# Fitting a helical minibinder to a pre-16S rRNA nuclease

How can a small protein cover a patch of hydrocarbon while satisfying the polar groups around it? That was the problem posed by this site on a putative pre-16S rRNA nuclease from Actinomycetaceae. Valines, an isoleucine and a proline lay beside histidines, amides and acids, which give up their water only at a price.

The target sequence was: MRSGVRIAVDVGGVRVGVAKTDSAGILATPVGTFQRGRNDLDAVVELVKNNDVLEVYVGLPKNMDGTEGKTARDARKWARWISRRIAPVEVRLIDERLTTVSAHRQLHEAGRRENSHRTVVDQVSAVIILENAMDFERNTGRTPGIALNGECND

The starting binder, 64 residues long, was: NNPFEDLTGEERRKEAMKQALYVEMKKTLRAYMRAKRDGSPKSVSDAHFMRLIDLIEQAEELSQ

Structure prediction before any mutation:
């Protein structure tokens, strides 16, 4: 496992959920939920400034057939915005179908039903992205996700 | 008195409790993912899911 804090971001239409690891990448914990177009980018910038951050992962919510709709395009746009703000810290995309897809969808459906759980669900979604990324790196020795500026077929 | 000595006894206790909750969240998340991967009954994975939500909410209450 490489050293450095990892951050994961679940980009929703209204809110952004954020989680981070320790520097050894062992424990993923929620950081918070932030409002799109207000404090979302700044919150991640502050995390990068205040921690030794290795990489940031942004969830990529593809359709089940592998195509990208509006939500996925919006997540890519957000990833480009944060990448410009935190360079040279790398931003990578995590295909959410490669995480536990039904679990992720179940979390968002529950959050939609239960207004009091929405911010927690966004944070749990970010933790799931991060746990899957850390499992991938631990099991393969490879960098999780896809490079932002292109598709990686590895 | 060191101005960078830091957390009160109560704040240290809350932080220790939050760390314990985060460890339990990791265990619960992994149990959820295992149940889904292994095709366990839906009632099993649902229980882990609701437990995870509860743990996060407890941790957030401690951060207020």
């Amino acid at each position: 496992m490489r050293s450095g804090v990892r951050i994961a971001v679940d980009v929703g239409g209204v809110r952004v959920g954020v989680a981070k690891t320790d520097s050894a990448g062992i424990l993923a914990t929620p950081v918070g939920t932030f409002q799109r177009g207000r404090n979302d980018l700044d919150a991640v910038v502050e995390l990068v400034k205040n921690n030794d951050v290795l990489e940031v992962y942004v969830g990529l919510p593809k359709n089940m057939d592998g195509t990208e709709g509006k939500t996925a395009r919006d997540a890519r746009k957000w990833a480009r915005w944060i990448s410009r703000r935190i360079a040279p810290v790398e931003v990578r995309l995590i295909d959410e179908r490669l995480t536990t897809v039904s679990a992720h969808r179940q979390l968002h459906e529950a959050g939609r039903r239960e207004n009091s759980h929405r911010t927690v669900v966004d944070q749990v979604s970010a933790v799931i992205i991060l746990e899957n990324a850390m499992d991938f790196e631990r099991n393969t020795g490879r960098t999780p996700g896809i490079a932002l500026n292109g598709e990686c077929n590895d | 008195n060191n101005p960078f000595e830091d957390l009160t006894g109560e704040e240290r206790r809350k932080e220790a409790m939050k760390q314990a909750l985060y460890v339990e969240m990791k265990k619960t998340l992994r149990a959820y993912m295992r149940a889904k991967r292994d095709g366990s009954p839906k009632s099993v994975s649902d229980a882990h899911f609701m437990r995870l939500i509860d743990l996060i909410e407890q941790a957030e209450e401690l951060s207020q």

Every structure and binding outcome here came from a model, and none was measured. Each mutant was compared with the template, meaning the best design up to that point.

## The hydrophobic face of helix 2

The first substitution, Ile56Trp in the binder's second helix, sent computed binding down. Isoleucine had rested against the target's Pro30, Val120 and Val124, whereas the mutant could not be placed reliably on the target. An indole ring was probably too large for that space.

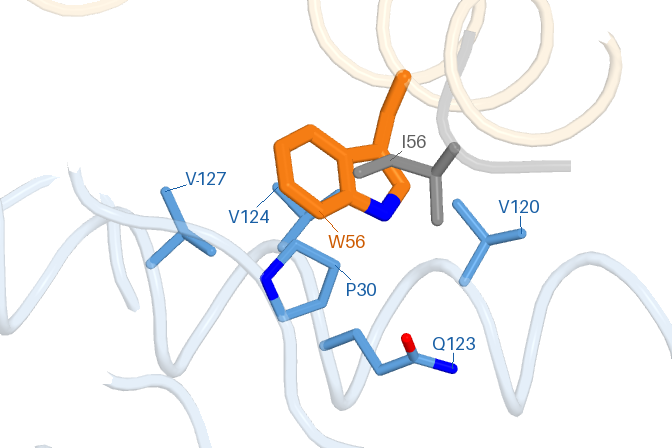
Ile56Trp, with the old side chain in gray, the new one in orange, and target residues including Pro30, Val120 and Val124 in blue. Each close-up shows one of several predicted models, with close polar atoms joined by dashes; the text goes by what most predictions agree on, which may be fewer bonds.

Phe49Pro, on the same helix, was a predicted loss. The phenyl ring had lain against the target's Gln106 and Leu107, and with proline no dependable complex emerged. Proline offers less surface and lacks a backbone amide hydrogen, so both packing and helix may have suffered.

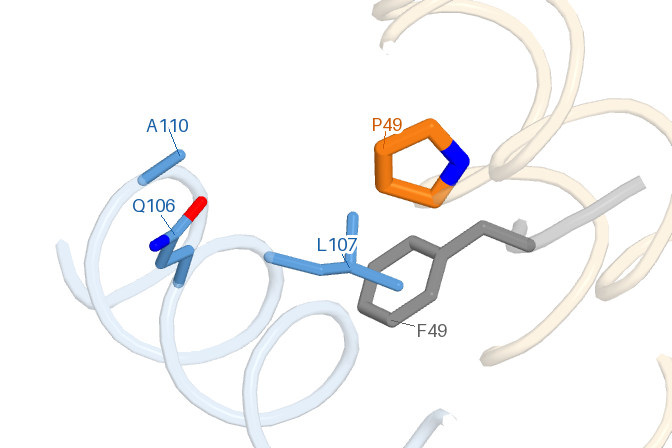
Phe49Pro beside target Gln106, Leu107 and Ala110.

## The polar rim and the target's Pro30 strand

Met33Ile in helix 1, paired with Glu60His in helix 2, was inferior by the score. Methionine had only grazed the target's Thr100, Asn132 and Asp135, while glutamate had hydrogen-bonded to its Gln123. The mutant's docking was uncertain, and the two effects could not be separated.

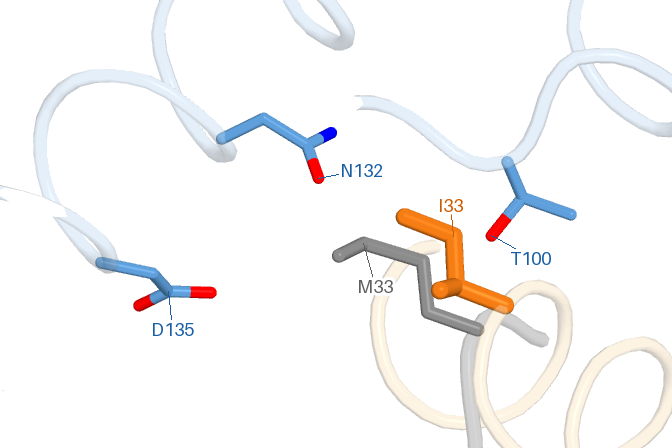
Met33Ile near target Thr100, Asn132 and Asp135.

Glu60Ala alone had a negative predicted effect. No convincing arrangement was found, but a methyl group cannot hydrogen-bond to target Gln123, which suggested that a suitable polar group was useful here.

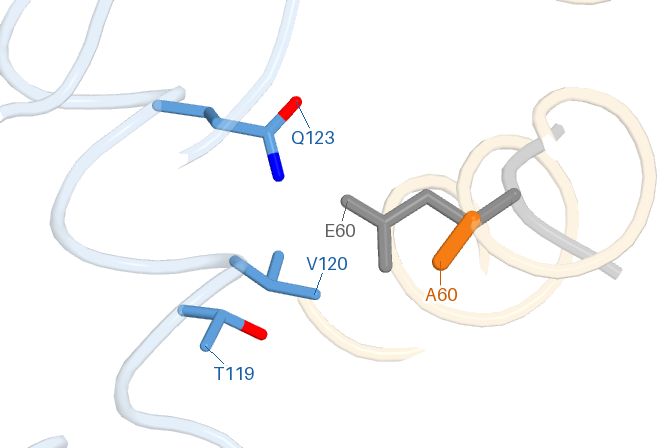
Glu60Ala, laid onto the template's pose, with target Thr119, Val120 and Gln123.

Tyr22Leu with Met33His, both in helix 1, was predicted to destabilize the complex. Tyrosine had covered the target's Thr29 and Pro30, and the new contacts remained unresolved. Losing a flat ring against proline was one plausible cost, although the histidine could also have contributed.

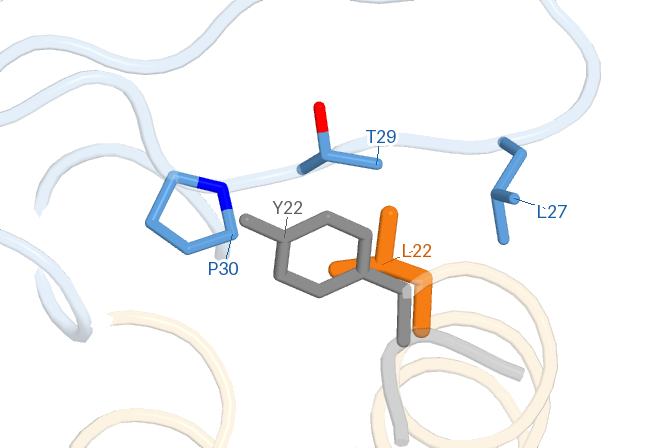
Tyr22Leu beside target Leu27, Thr29 and Pro30.

With Met25Lys and Lys26Ile, a turn along that helix, computed binding fell steeply. Met25 had touched target Pro30, while Lys26 had leaned on target Leu27 and hydrogen-bonded to the backbone of target Ile26. The mutant had no trustworthy placement. It put a charge at a hydrophobic contact and removed a hydrogen-bond donor, and either might have hurt.

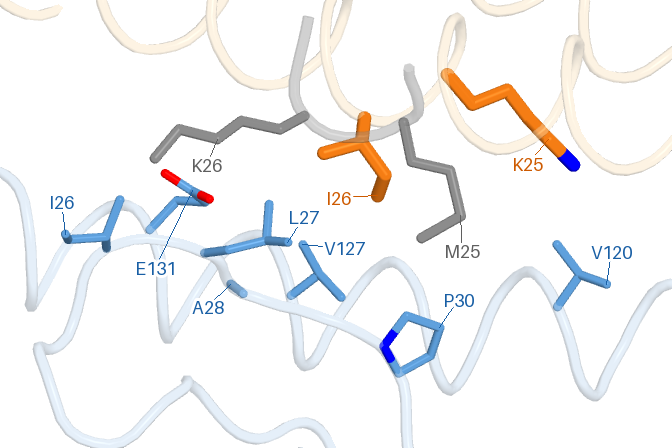
Met25Lys and Lys26Ile with target residues including Ile26, Leu27 and Pro30.

Tyr32Ile, also in helix 1, brought a predicted loss. Tyrosine had merely brushed target Gln106, and the mutant's position was unclear, so the contacts did not explain this result.

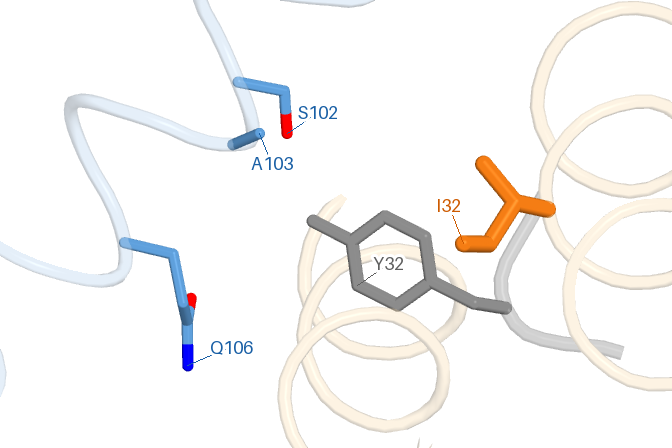
Tyr32Ile near target Ser102, Ala103 and Gln106.

Met33Arg left computed binding about level. In place of methionine's glancing contacts, arginine lay against the target's Asn132 and Asp135, forming a hydrogen bond with the former and a salt bridge with the latter. The cost of desolvating and ordering a long, charged side chain may have cancelled the benefit. The starting design remained the template.

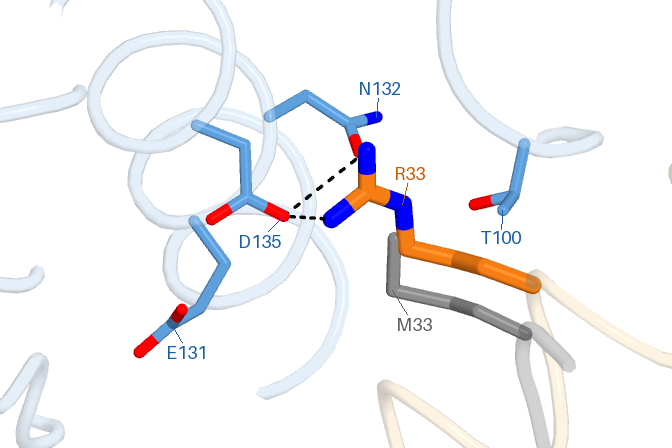
Met33Arg with target Thr100, Glu131, Asn132 and Asp135.

## The aromatic contact at binder position 49

Back on helix 2, Phe49Tyr was inferior by the score. Phenylalanine's contacts with target Gln106 and Leu107 gave way to a poorly defined complex. The only addition was a hydroxyl, which perhaps lacked room or a hydrogen-bonding partner.

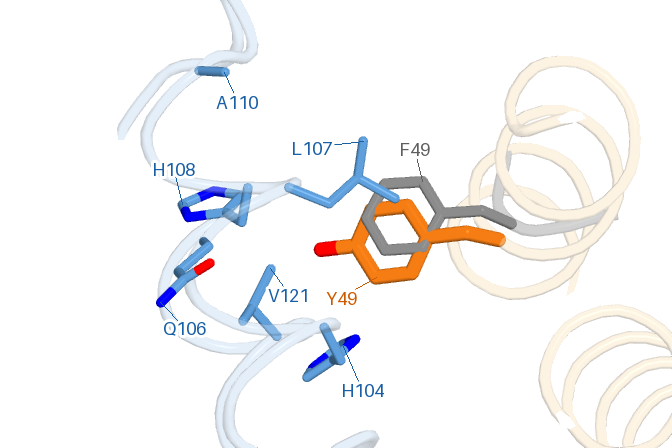
Phe49Tyr among target residues including His104, Gln106, Leu107 and His108.

For Phe49Asp, the predicted effect was strongly negative. A short carboxylate replaced the ring that had met target Leu107, and no reliable docking resulted. Together with proline and tyrosine, this pointed to a position that preferred a large, wholly nonpolar side chain.

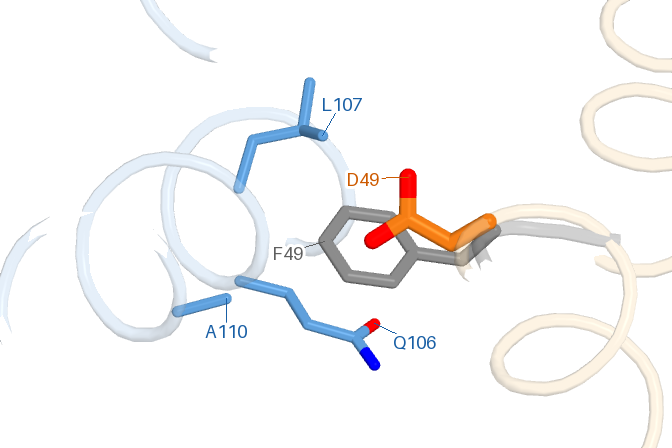
Phe49Asp, laid onto the template's pose, with target Gln106, Leu107 and Ala110.

Combining Phe49Tyr with Glu57Ser lowered computed binding. Glutamate had reached from helix 2 to hydrogen-bond with target His117 and touch target Val120. Serine was probably too short to do so, though the mutant's geometry was uncertain. Since the tyrosine was already unfavorable alone, serine's own effect stayed unknown.

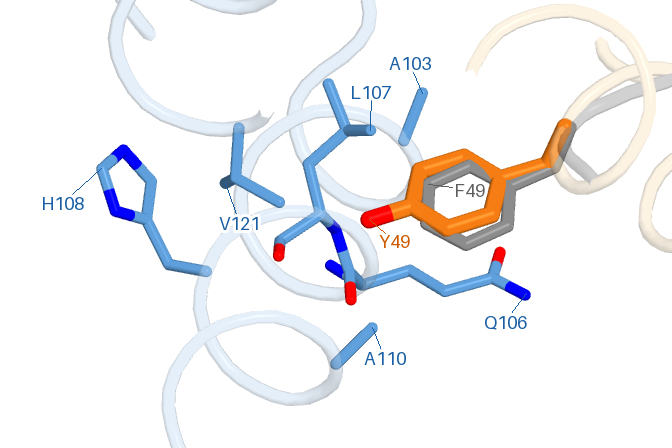
Phe49Tyr, laid onto the template's pose, with target residues including Gln106, Leu107 and His108.

## Along the target helix from Val120 to Asp135

Ala59Val with Glu60Asn, near the end of helix 2, produced a large predicted gain and became the template. Neither alanine nor valine at position 59 kept a steady contact with the target. At position 60, the hydrogen bond to target Gln123 gave way to light contact with that residue and Val120.

The new interactions appeared elsewhere. Binder Tyr32 gained a hydrogen bond to target Thr100 and packing against target Ile128, and binder Asp46 hydrogen-bonded to target His104. Binder Tyr22 lost its contact with target Pro30, and binder Arg30 no longer sat near the like charge of target Arg138. The binder may have settled differently as a whole, but neither substitution could be credited alone.

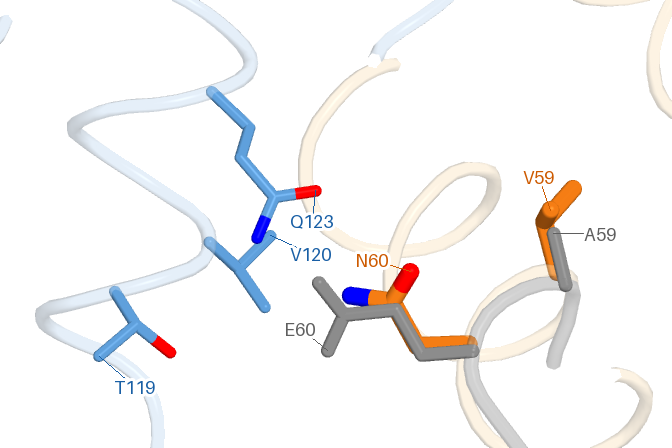
Ala59Val and Glu60Asn with target Thr119, Val120 and Gln123.

On this template, Leu29Phe in helix 1 drove computed binding sharply down. Leucine had fitted against the target's Val127, Ile128 and Glu131; phenylalanine kept Ile128 and Glu131 but lost Val127. A rigid ring was probably too bulky where the helices met.

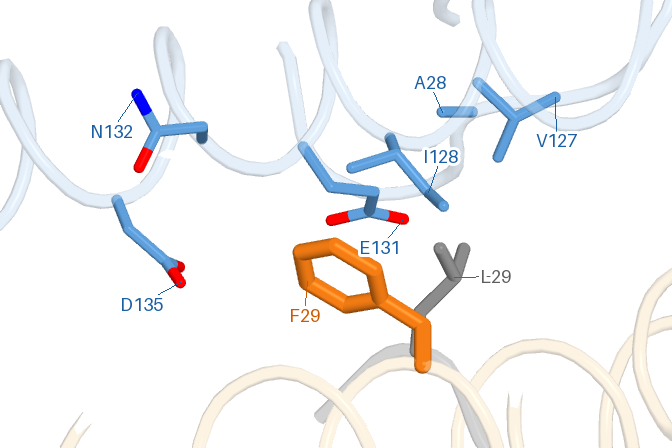
Leu29Phe facing target residues including Val127, Ile128 and Glu131.

Ile56Val was predicted to stabilize the complex, and it was carried forward. Though a carbon shorter, valine met the same target residues: Pro30, Val120, Gln123 and Val124. Farther away, binder Arg37 gained a salt bridge to target Asp135, while binder Arg30 again approached target Arg138. Given the tryptophan result, a compact side chain seemed to seat more comfortably here.

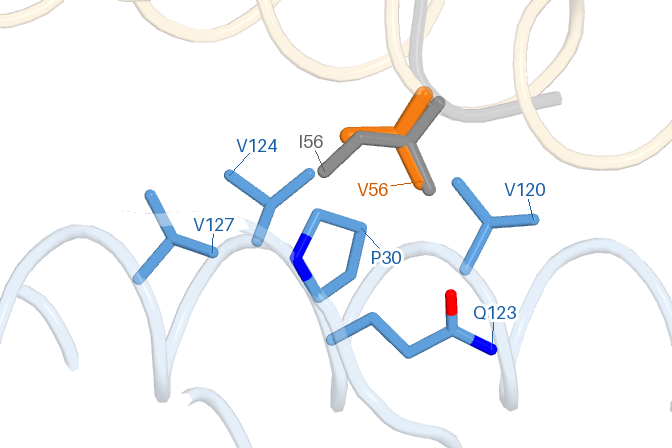
Ile56Val against target Pro30, Val120, Gln123, Val124 and Val127.

Leu29Trp was far inferior by the score. Compared with leucine, the indole reached target Asp135 but gave up Val127. Binder Lys26 also came away from target Leu27, and binder Met33 from target Asn132, as though the ring had wedged helix 1 outward. Separating binder Arg30 from target Arg138 evidently did not compensate.

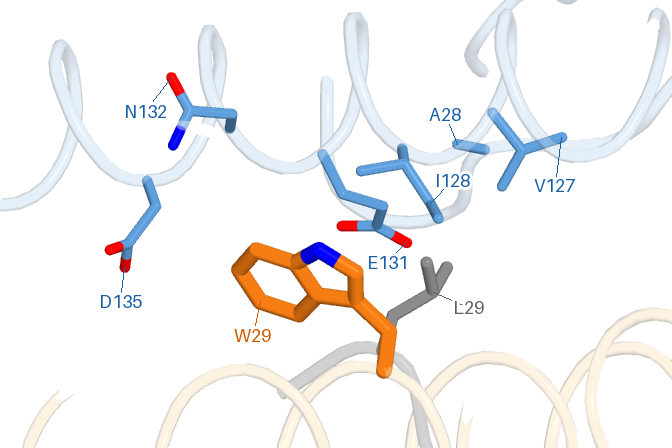
Leu29Trp with target residues including Val127, Ile128, Glu131 and Asp135.

Tyr22His in helix 1, together with Leu52Met in helix 2, had a negative predicted effect. Position 22 kept target Thr29 but lost Leu27, and position 52 kept target Val124 but lost Ile128. The hydrogen bond from binder Lys36 to target Thr100 disappeared too. Thinner packing at either position could have been responsible.

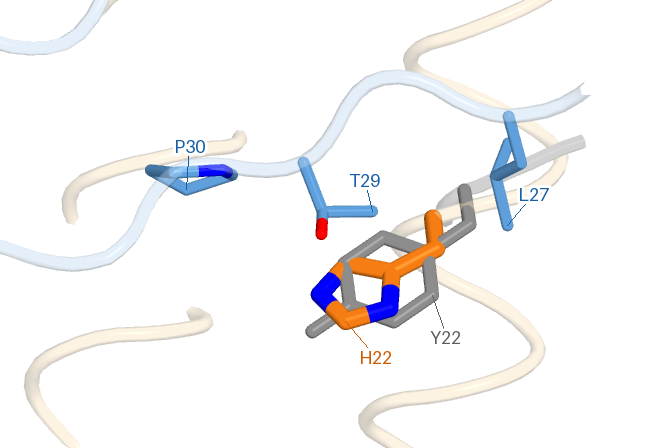
Tyr22His beside target Leu27, Thr29 and Pro30.

With Leu29Thr, computed binding went up, and the mutant became the template. Threonine retained leucine's contacts with target Ile128 and Glu131. Like the aromatic replacements it lost target Val127, but here binder Met25 picked up that contact. Binder Lys26 gained a salt bridge to target Glu131 while nearing the like charge of Arg138, and binder Arg37 lost its bridge to target Asp135. A smaller side chain may have let its neighbors approach the target more closely.

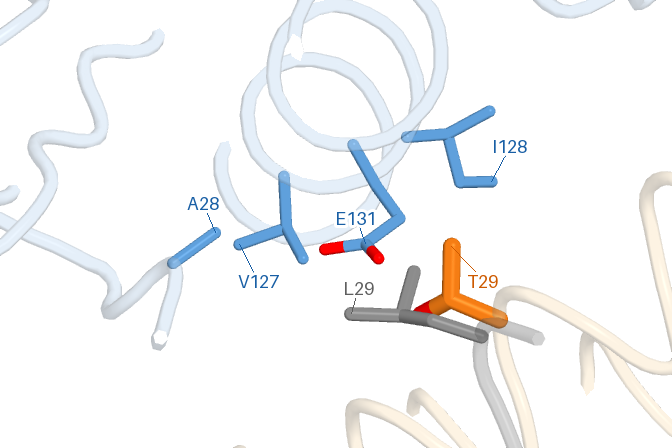
Leu29Thr facing target Ala28, Val127, Ile128 and Glu131.

## The interface as a whole

That mutant was the best of the series, carrying Leu29Thr, Ile56Val, Ala59Val and Glu60Asn. Its computed binding was far above that of the starting design, and its interface was predicted with confidence.

Its sequence was: NNPFEDLTGEERRKEAMKQALYVEMKKTTRAYMRAKRDGSPKSVSDAHFMRLIDLVEQVNELSQ

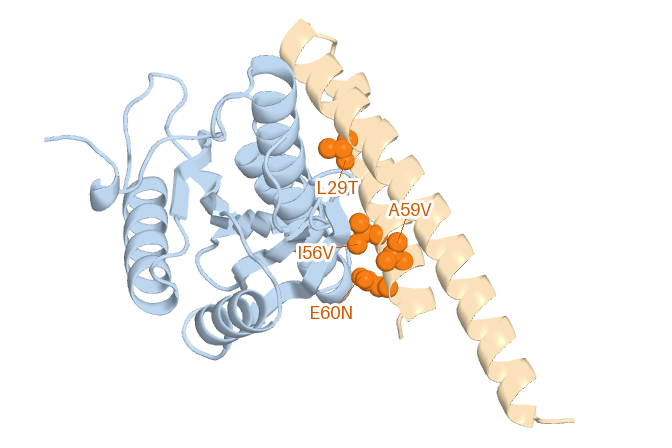
The final complex, with the target in pale blue, the binder in pale orange, and side chains that differ from the start as orange spheres.

So what did this target want from a binder? The predictions favored a hydrophobic face of carefully matched size. Binder Phe49 ended up against the target's His104, His108, Val121, Val124 and Ile128, with binder Met25, Leu52 and Ile53 extending the nonpolar surface. Compact side chains did best at binder positions 29 and 56, threonine and valine respectively.

Around that center, the favored design supplied polar partners. Binder Lys26 and Arg30 paired with target Glu131, and Arg30 also with target Asp135. Hydrogen bonds joined binder Tyr32 and Asp46 to target His104, binder Lys36 to target Thr100, and binder Glu57 to target His117. Binder Asn60, favored in combination with Val59, hydrogen-bonded to target Gln123 in the final model. Most of these polar contacts were never tested individually.

The predictions argued against aromatic bulk at binder positions 29 and 56, against proline, a hydroxyl or an acid at 49, and against trading Tyr32 for isoleucine or trimming position 60 to alanine. An added salt bridge at position 33 brought no clear predicted benefit, so they favored attending to fit before adding charge pairs.